# Shaping a nanobody against a pyridoxamine 5'-phosphate oxidase domain protein

A tryptophan sits just past the end of a strand in the target, a pyridoxamine 5'-phosphate oxidase N-terminal domain-containing protein from Chloroflexota. The site around it includes a helix bearing methionines, a loop that pairs an arginine with a valine, and further basic side chains.

Target sequence: MTSSTTNYFAPLEGAQFMVLTTYRANGTAVPTTVWFADAGGTLYITTNVQLKKVGRIRANPAATVAASDRVGTVQGPAIPAQARVLEPAEFPAAEAALRAKYGDLYATMTAQMDATQPPNSRIFIAVTPP

The binder is a nanobody of 124 residues, starting from this sequence: QVQLQESGGGLVQPGGSLRLSCAASGFTLSNYAMSWVRQAPGEGREWVSGIDSGDGRTDYADSVKGRFTIARDNVKNTLYLLMDSLKSDDTAVYYCAKGGPFEGFPYLDSVDSWGQGTQVTVSS

Backbone model:
């Protein structure tokens, strides 16, 4: 038996942003341009627990992702995926991946969010192959 | 707690100019991507312009590029849309839209918070 390691999300390599598409209960597609980091073939994003995408993902993990610029202009193919809201024990790995990719910008953004929002507002989502 | 209050709309002749303001409270405006979104009578909402968090990079819909300018004043915690060379097609209610953290320009369901809107009417 032979195996090779392939990155399912290889079309996202080099991208600063991605369009993450999630779905309402009625099937309506909702695209959001998000920061992301790939670590070991898992894409991580961070968000505020109260945003609507969190509820959509909890109800329906189906998603697509596509490389994009910061305004959401798609720069590559739409790739089927699934999204899962992480448990707190999983947060350190997700945060490390995002901090490694975005550096000081991530640090500044999280400091401002943590200073102005209730505790436990910042959560992480993993995006994986379907 | 988070509030966005638009102002500066009104009636203007074609070719005229307006400056829209969106006063923000309950959050630091420069920490989030912000958009202007408009809705013409009988139509869906259209993204007009956005300004990114932090360094303030901007972008515009093709329909307004070269005529509209988005700007922010971090001291006043206020977002602006400077509109020049206005056309009848620019008639709409204009909304200020706040994004969530770690997102690009907010639009429709990606909007964290909306303002109440300000009416712009371009008519001779």
């Amino acid at each position: 038996m032979t195996s090779s390691t392939t990155n399912y999300f290889a079309p996202l390599e080099g991208a600063q942003f991605m369009v993450l598409t999630t779905y309402r209960a009625n099937g309506t597609a909702v695209p959001t341009t998000v920061w992301f980091a790939d670590a070991g073939g898992t894409l991580y994003i961070t968000t505020n627990v109260q945003l609507k995408k969190v509820g959509r993902i909890r109800a329906n993990p189906a998603a697509t992702v596509a490389a994009s610029d910061r305004v959401g202009t798609v720069q590559g193919p739409a790739i089927p995926a699934q999204a899962r809201v992480l448990e707190p024990a999983e947060f350190p790995a997700a945060e490390a991946a995002l901090r490694a990719k975005y550096g000081d910008l991530y640090a500044t953004m999280t400091a401002q969010m943590d200073a102005t929002q209730p505790p436990n507002s910042r959560i992480f989502i993993a995006v994986t192959p379907p | 707690q988070v509030q966005l209050q638009e102002s500066g709309g009104g009636l203007v002749q074609p070719g005229g100019s307006l400056r829209l303001s969106c006063a923000a409270s309950g959050f630091t405006l420069s920490n989030y991507a912000m958009s202007w979104v408009r809705q013409a009578p009988g139509e869906g909402r259209e993204w007009v312009s956005g300004i990114d968090s932090g360094d303030g990079r901007t972008d515009y819909a093709d329909s307004v590029k070269g005529r509209f300018t988005i700007a922010r004043d971090n001291v006043k915690n206020t977002l602006y849309l400077l509109m020049d060379s206005l056309k009848s097609d620019d008639t709409a209610v204009y909304y200020c839209a706040k994004g969530g953290p770690f997102e690009g320009f907010p639009y429709l369901d990606s909007v964290d918070s909306w303002g109440q809107g300000t009416q712009v009417t371009v008519s001779s």

Every structure and every verdict on binding here comes from computation, and none from experiment. Residues are numbered sequentially along each chain, without an antibody numbering scheme.

In the starting model, the nanobody's CDR3 loop lies against target Thr33 and Trp35, CDR2 meets target Arg70 and Val71, and CDR1 reaches target Gln112. Each candidate is made from the running best and compared with it.

## 1. Phe102→Arg

Phe102→Arg, in CDR3, is predicted to destabilize the complex greatly. The original phenylalanine rests against target Trp35, Thr46, Tyr106, Met109 and Thr110, while its backbone hydrogen-bonds to that of Trp35. The arginine variant has no reliable modelled position. A likely reason is that a flexible, charged side chain replaces a flat ring in largely nonpolar surroundings. The starting design remains the running best.

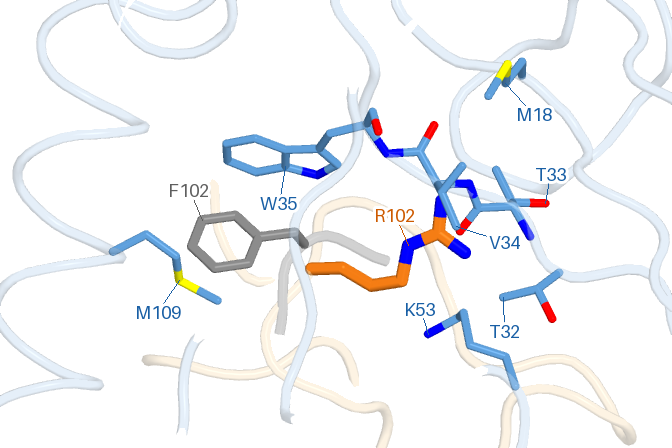
Phe102→Arg overlaid on the earlier pose near target Trp35, Lys53 and Met109, with the old side chain gray, the new one orange and target residues blue. In every panel, a dashed line is a polar contact in that particular model; the description keeps to bonds found in a majority of the models.

## 2. Glu103→Phe and Phe105→Tyr

With Glu103→Phe and Phe105→Tyr in CDR3, predicted affinity decreases sharply. Binder Glu103 normally touches target Thr32 and forms a salt bridge with target Lys53, while binder Phe105 lies against target Val71. The candidate removes the charge and adds a hydroxyl at a nonpolar contact. Either could be costly, and the resulting pose is too uncertain to separate them. Neither change is kept.

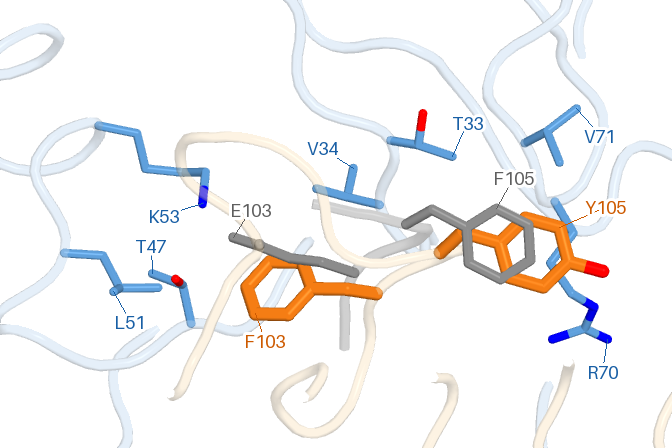
Glu103→Phe and Phe105→Tyr, with target Leu51, Lys53, Arg70 and Val71.

## 3. Asp59→Leu, Phe102→Ile and Glu103→Thr

Combining Asp59→Leu in CDR2 with Phe102→Ile and Glu103→Thr is predicted to destabilize the complex severely. The original residues contact target Val71, the Trp35 patch and Lys53, respectively, but the candidate cannot be placed with confidence. Isoleucine is hydrophobic without having a ring's broad face, and threonine cannot form a salt bridge. Both are plausible causes, though no change is isolated. All are discarded.

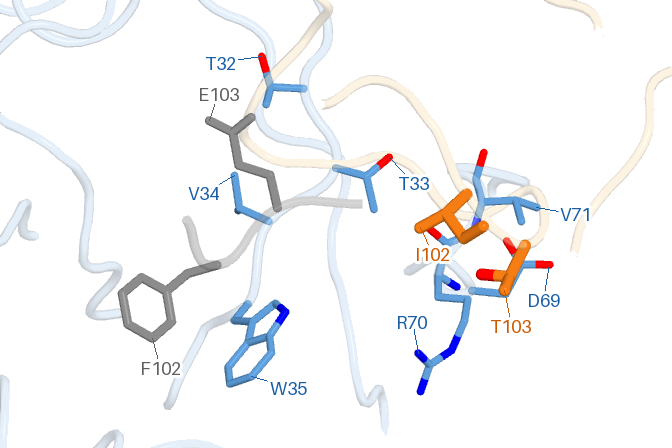
Phe102→Ile and Glu103→Thr overlaid on the earlier pose, near target Thr32, Trp35 and Val71.

## 4. Asp52→Gly and Glu103→Arg

Asp52→Gly in CDR2, together with Glu103→Arg, brings a large decrease in predicted affinity. The two acids form salt bridges with target Arg70 and Lys53, respectively. The candidate loses both acids, and no dependable pose emerges. An arginine near target Lys53 may also add repulsion. The running best stands.

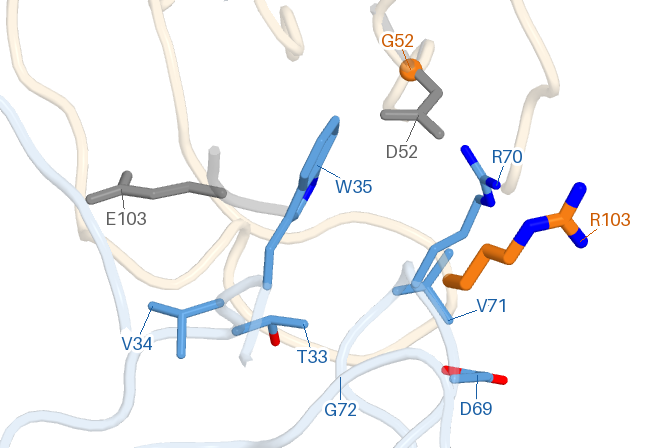
Asp52→Gly and Glu103→Arg superimposed on the earlier pose, with target Thr33, Trp35 and Arg70.

## 5. Asp59→Leu and Phe102→Val

When Asp59→Leu accompanies Phe102→Val, predicted affinity decreases steeply. The binding arrangement becomes uncertain even though binder Glu103 is intact. Valine is probably too small to span target Trp35 and the nearby helix as phenylalanine does, although replacing the aspartate beside target Val71 may contribute. Both changes are dropped.

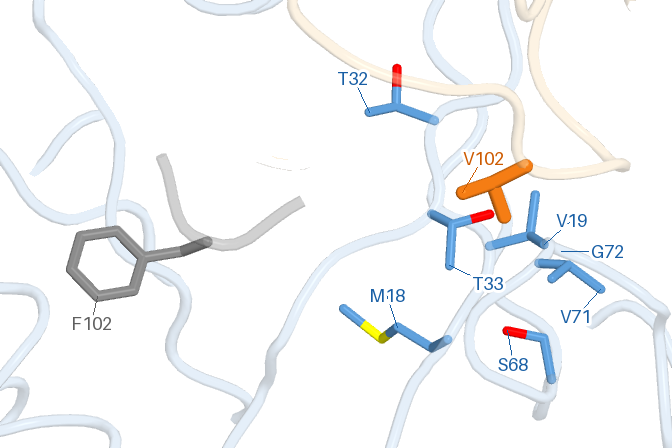
Phe102→Val laid onto the earlier pose, near target Met18, Thr33 and Val71.

## 6. Pro101→Leu

Pro101→Leu, in CDR3, is predicted to destabilize the complex, though less severely than the preceding changes. The proline sits against target Asn48 and Met113, whereas the leucine's contacts cannot be assigned reliably. Because proline restricts the backbone, it may help hold the neighbouring binder Phe102 in position. The proline stays.

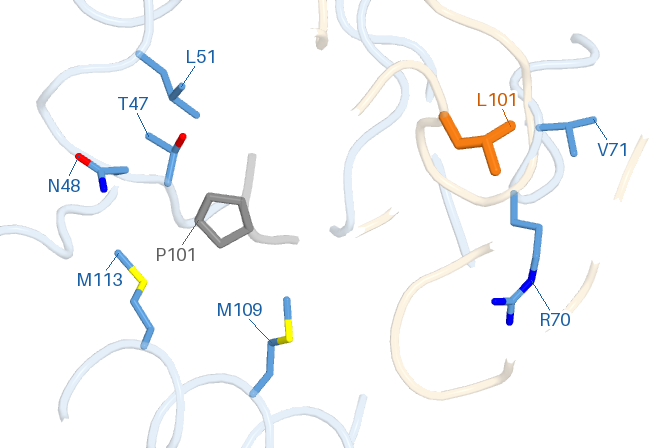
Pro101→Leu overlaid on the earlier pose, with target Asn48, Met109 and Met113.

## 7. Asn31→Ser and Arg57→Thr

With Asn31→Ser in CDR1 and Arg57→Thr in CDR2, predicted affinity increases. Binder Asn31 hydrogen-bonds to target Gln112, while the shorter serine only grazes target Met109, Gln112 and Met113. Binder Arg57 holds a positive charge close to target Arg70, and threonine keeps that contact without the charge. Binder Pro101 also gains contact with target Thr47.

Relief of repulsion is a reasonable explanation, but the two changes are not tested separately. Both pass into the new running best.

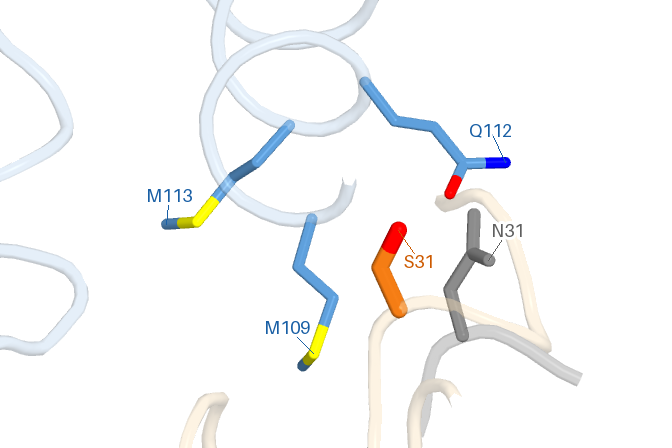
Asn31→Ser beside target Met109, Gln112 and Met113.

## 8. Thr57→Tyr and Gly100→Ala

The pairing of Thr57→Tyr with Gly100→Ala in CDR3 is predicted to destabilize the complex. Tyrosine lies against target Arg70, as threonine does, and alanine makes firmer contact with target Leu51 than glycine. Elsewhere, binder Ser31 gains contact with target Gln112, and binder Phe102 with target Arg122. Binder Pro101 loses target Thr47, and binder Glu103 trades target Thr32 for Val34.

These shifts do not clearly explain the result. The seventh candidate remains the running best.

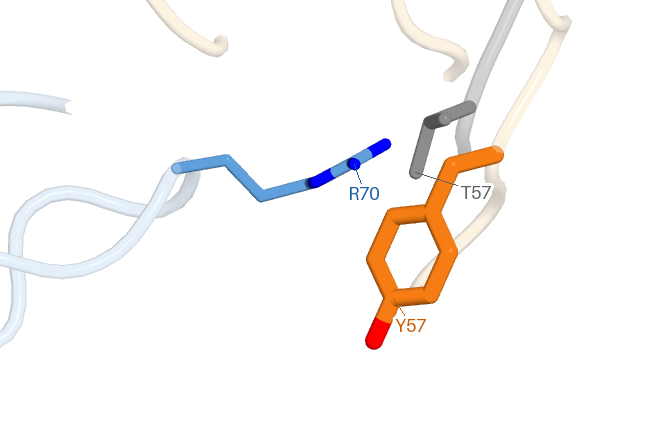
Thr57→Tyr beside target Arg70.

## 9. Thr57→Tyr, Gly100→Ala and Val111→Ile

Thr57→Tyr and Gly100→Ala, joined by Val111→Ile in CDR3, are predicted to stabilize the complex. The tyrosine now rests on target Val71. Binder Ala100 and Ile111 only brush target Leu51, where Val111 has no steady target contact at all. Binder Tyr32 gains contact with target Gln112, binder Pro101 exchanges target Thr47 for Met109, and binder Glu103 leaves target Thr32 and hydrogen-bonds to Thr47.

Only Val111→Ile distinguishes this candidate from the eighth, so it makes the difference in this background. Its slight contact suggests an indirect effect, perhaps on how CDR3 settles. All three changes are carried forward.

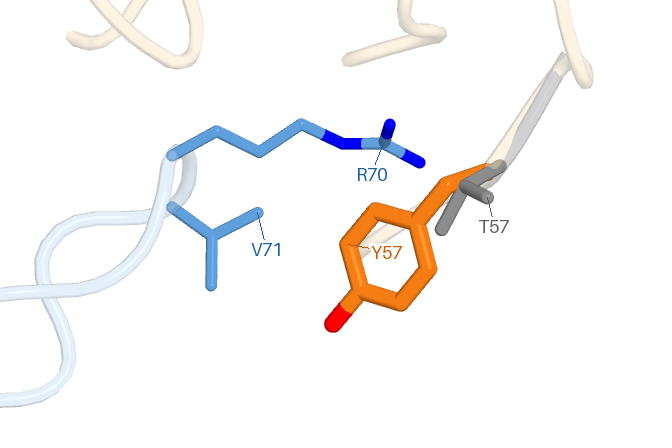
Thr57→Tyr near target Arg70 and Val71, with the old binder laid onto the new pose.

## 10. Asp52→Tyr

After Asp52→Tyr in CDR2, predicted affinity increases. The aspartate both touches target Arg70 and forms a salt bridge with it, whereas tyrosine keeps only the packing. Binder Asp109 also loses contact with target Val30.

An aromatic ring can lie favorably against arginine's flat, charged end, which may repay the lost bridge, especially as binder Asp55 still pairs with target Arg70. This candidate becomes the running best.

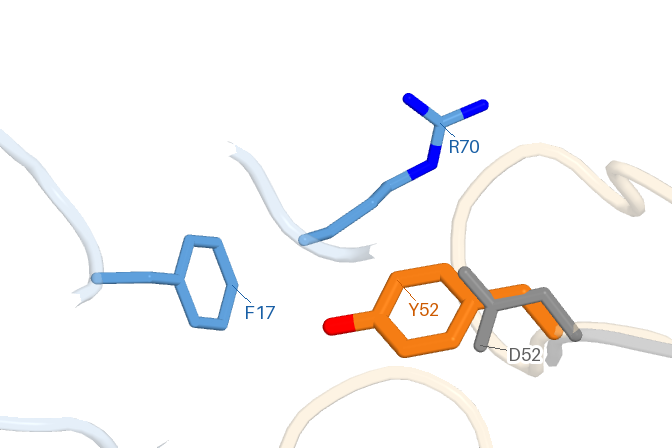
Asp52→Tyr with target Phe17 and Arg70.

## 11. Phe102→Leu and Tyr107→Asp

Phe102→Leu and Tyr107→Asp, both in CDR3, greatly decrease predicted affinity. In the running best, binder Phe102 reaches target Met113 as well as its original partners, while binder Tyr107 just skims target Val71. The candidate yields no trustworthy pose. Leucine may fit the ring's space poorly, but the new aspartate could also be responsible. Neither is retained.

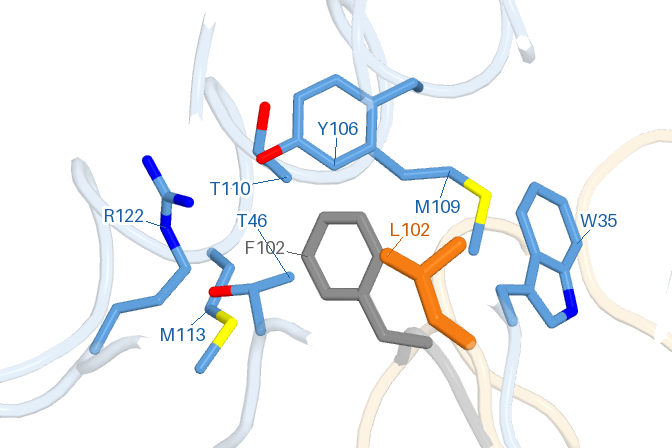
Phe102→Leu among target Trp35, Tyr106, Met109 and Met113.

## 12. Tyr107→Phe

Tyr107→Phe alone is predicted to destabilize the complex strongly. Either ring makes only glancing contact with target Val71, so the local contact does not explain the loss. Farther away, binder Tyr32 loses its hydrogen bond to the target Gln112 backbone and its packing against Thr116. Binder Ser31 swaps a backbone hydrogen bond to Gln112 for a side-chain one, while binder Ala100 and Glu103 gain contact with target Leu51 and Val34, respectively.

The hydroxyl may help organize the nanobody's loops. Tyr107 is kept.

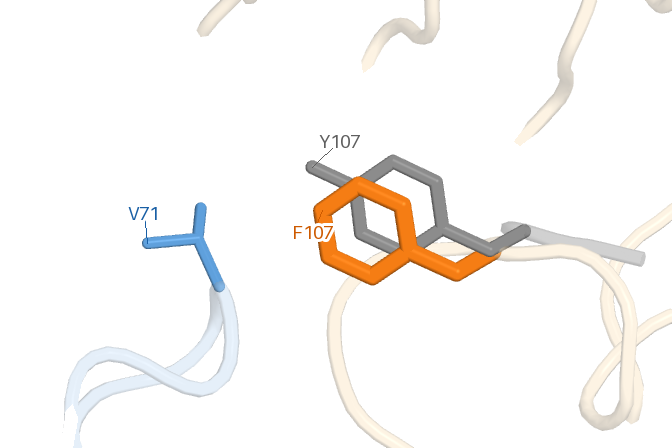
Tyr107→Phe beside target Val71.

## 13. Tyr52→Val, Phe105→Leu and Asp109→Ile

With Tyr52→Val in CDR2 and Phe105→Leu and Asp109→Ile in CDR3, predicted affinity decreases sharply. Before the changes, binder Tyr52 lies on target Arg70, and binder Phe105 touches target Val71 and shares a backbone hydrogen bond with Arg70. Binder Asp109, paired at the start with target Arg24, now bridges to target Arg56 and touches Thr32.

The candidate's placement is unresolved. Losing either ring or the charge could account for this, and the running best is unchanged.

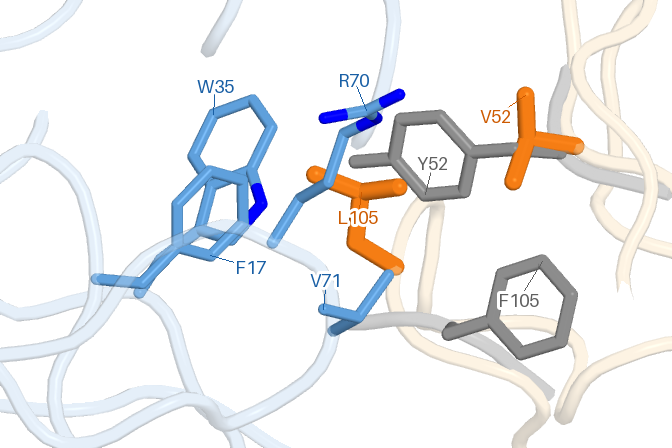
Tyr52→Val and Phe105→Leu overlaid on the earlier pose, with target Phe17, Trp35, Arg70 and Val71.

## 14. Asp109→Val

On its own, Asp109→Val causes a large decrease in predicted affinity. Valine cannot replace the salt bridge to target Arg56, and the model no longer settles on a convincing complex. This single change shows that the aspartate matters to the prediction, probably through its charge and possibly through loop shape. The aspartate remains.

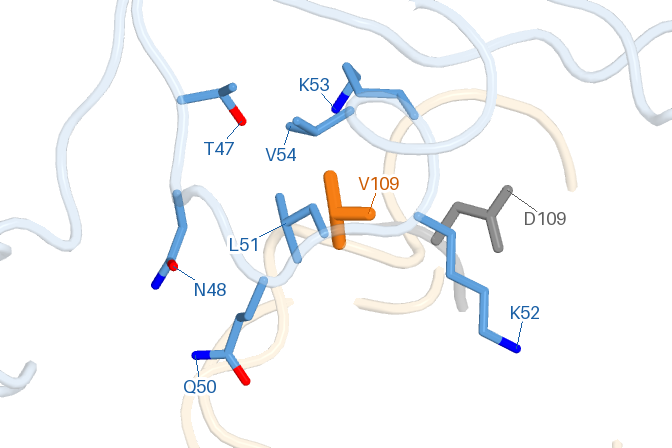
Asp109→Val superimposed on the earlier pose, near target Gln50, Leu51 and Lys53.

## 15. Phe102→Pro, Tyr107→Leu and Asp112→Ser

The CDR3 changes Phe102→Pro, Tyr107→Leu and Asp112→Ser are predicted to destabilize the complex greatly. Binder Asp112 normally hydrogen-bonds to target Gln117 and, through its backbone, to target Gln50. Proline lacks both the aromatic ring of binder Phe102 and a backbone amide hydrogen, which could disturb the pairing with target Trp35. Leucine removes the tyrosine near target Val71. With no credible pose, these effects cannot be disentangled, and none of the changes is adopted.

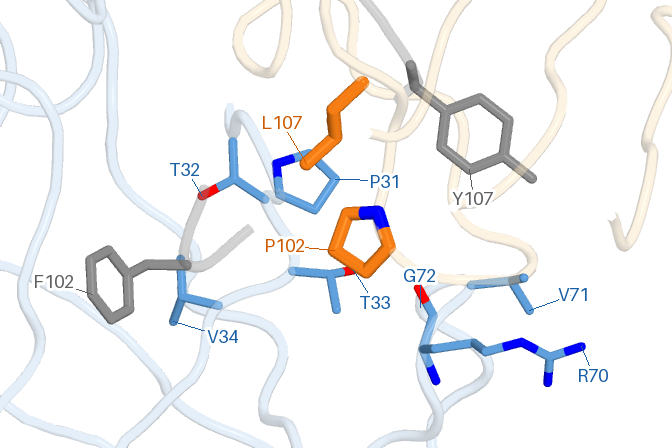
Phe102→Pro and Tyr107→Leu laid onto the earlier pose, with target Thr32, Thr33, Arg70 and Val71.

## 16. Ala100→Phe and Glu103→Thr

For Ala100→Phe with Glu103→Thr, predicted affinity decreases steeply. Binder Ala100 lightly touches target Leu51, while binder Glu103 packs against that leucine, hydrogen-bonds to target Thr47 and pairs with target Lys53. The new contacts are uncertain. Phenylalanine may crowd the loop, and threonine lacks glutamate's reach and charge. Both changes are set aside.

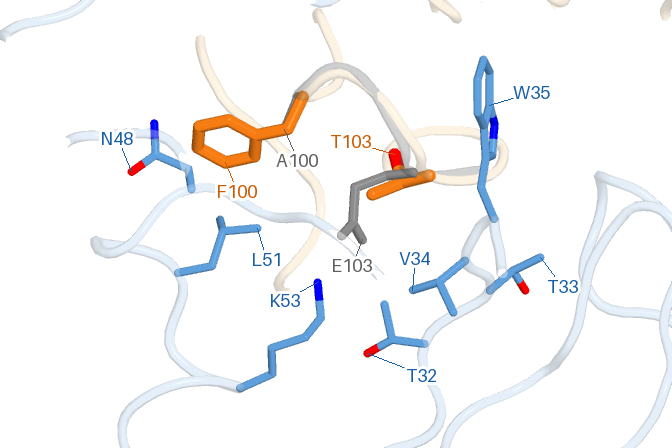
Ala100→Phe and Glu103→Thr overlaid on the earlier pose, near target Trp35, Leu51 and Lys53.

## What the target wants from a binder

The tenth candidate is the best overall, with predicted affinity far above that of the start. It carries Asn31→Ser, Asp52→Tyr, Arg57→Tyr, Gly100→Ala and Val111→Ile.

Final sequence: QVQLQESGGGLVQPGGSLRLSCAASGFTLSSYAMSWVRQAPGEGREWVSGIYSGDGYTDYADSVKGRFTIARDNVKNTLYLLMDSLKSDDTAVYYCAKGAPFEGFPYLDSIDSWGQGTQVTVSS

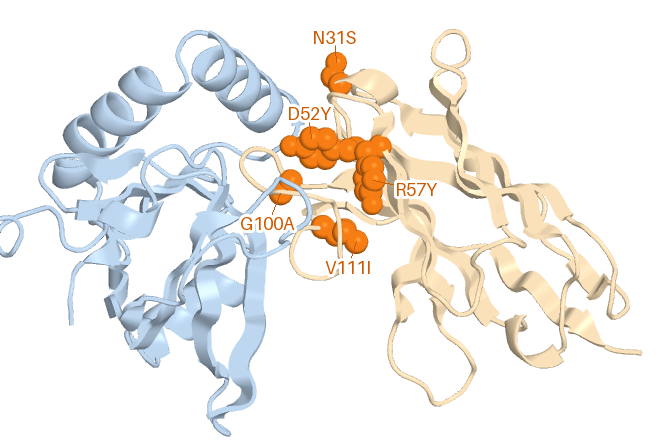
The final complex, with the target pale blue, the binder pale orange and side chains that differ from the start as orange spheres.

The predictions favor preserving the centre of CDR3. Binder Phe102 supplies an aromatic ring between target Trp35 and the helix carrying Tyr106, Met109 and Met113, with a rigid binder Pro101 beside it. Binder Phe102, Gly104 and Phe105 pair their backbones with target Trp35, Thr33 and Arg70, respectively. Acids are favored at binder positions 103 and 109, opposite target Lys53 and Arg56, although only position 109 is tested alone.

Around target Arg70 and Val71, the favored arrangement has tyrosines at binder positions 52 and 57, with Asp55 providing the salt bridge. Tyr57 and the small Ala100 are favored only in the company of Ile111. At the helix, binder Ser31 and Tyr32 hydrogen-bond to target Gln112, and binder Val2, Phe27, Tyr32 and Lys98 gather around target Thr116.

The predictions argue against replacing binder Pro101 or Phe102, removing the acids at 103 and 109, and, more tentatively, placing a positive charge beside target Arg70. They also favor keeping the hydroxyl of binder Tyr107, even though that residue scarcely meets the target.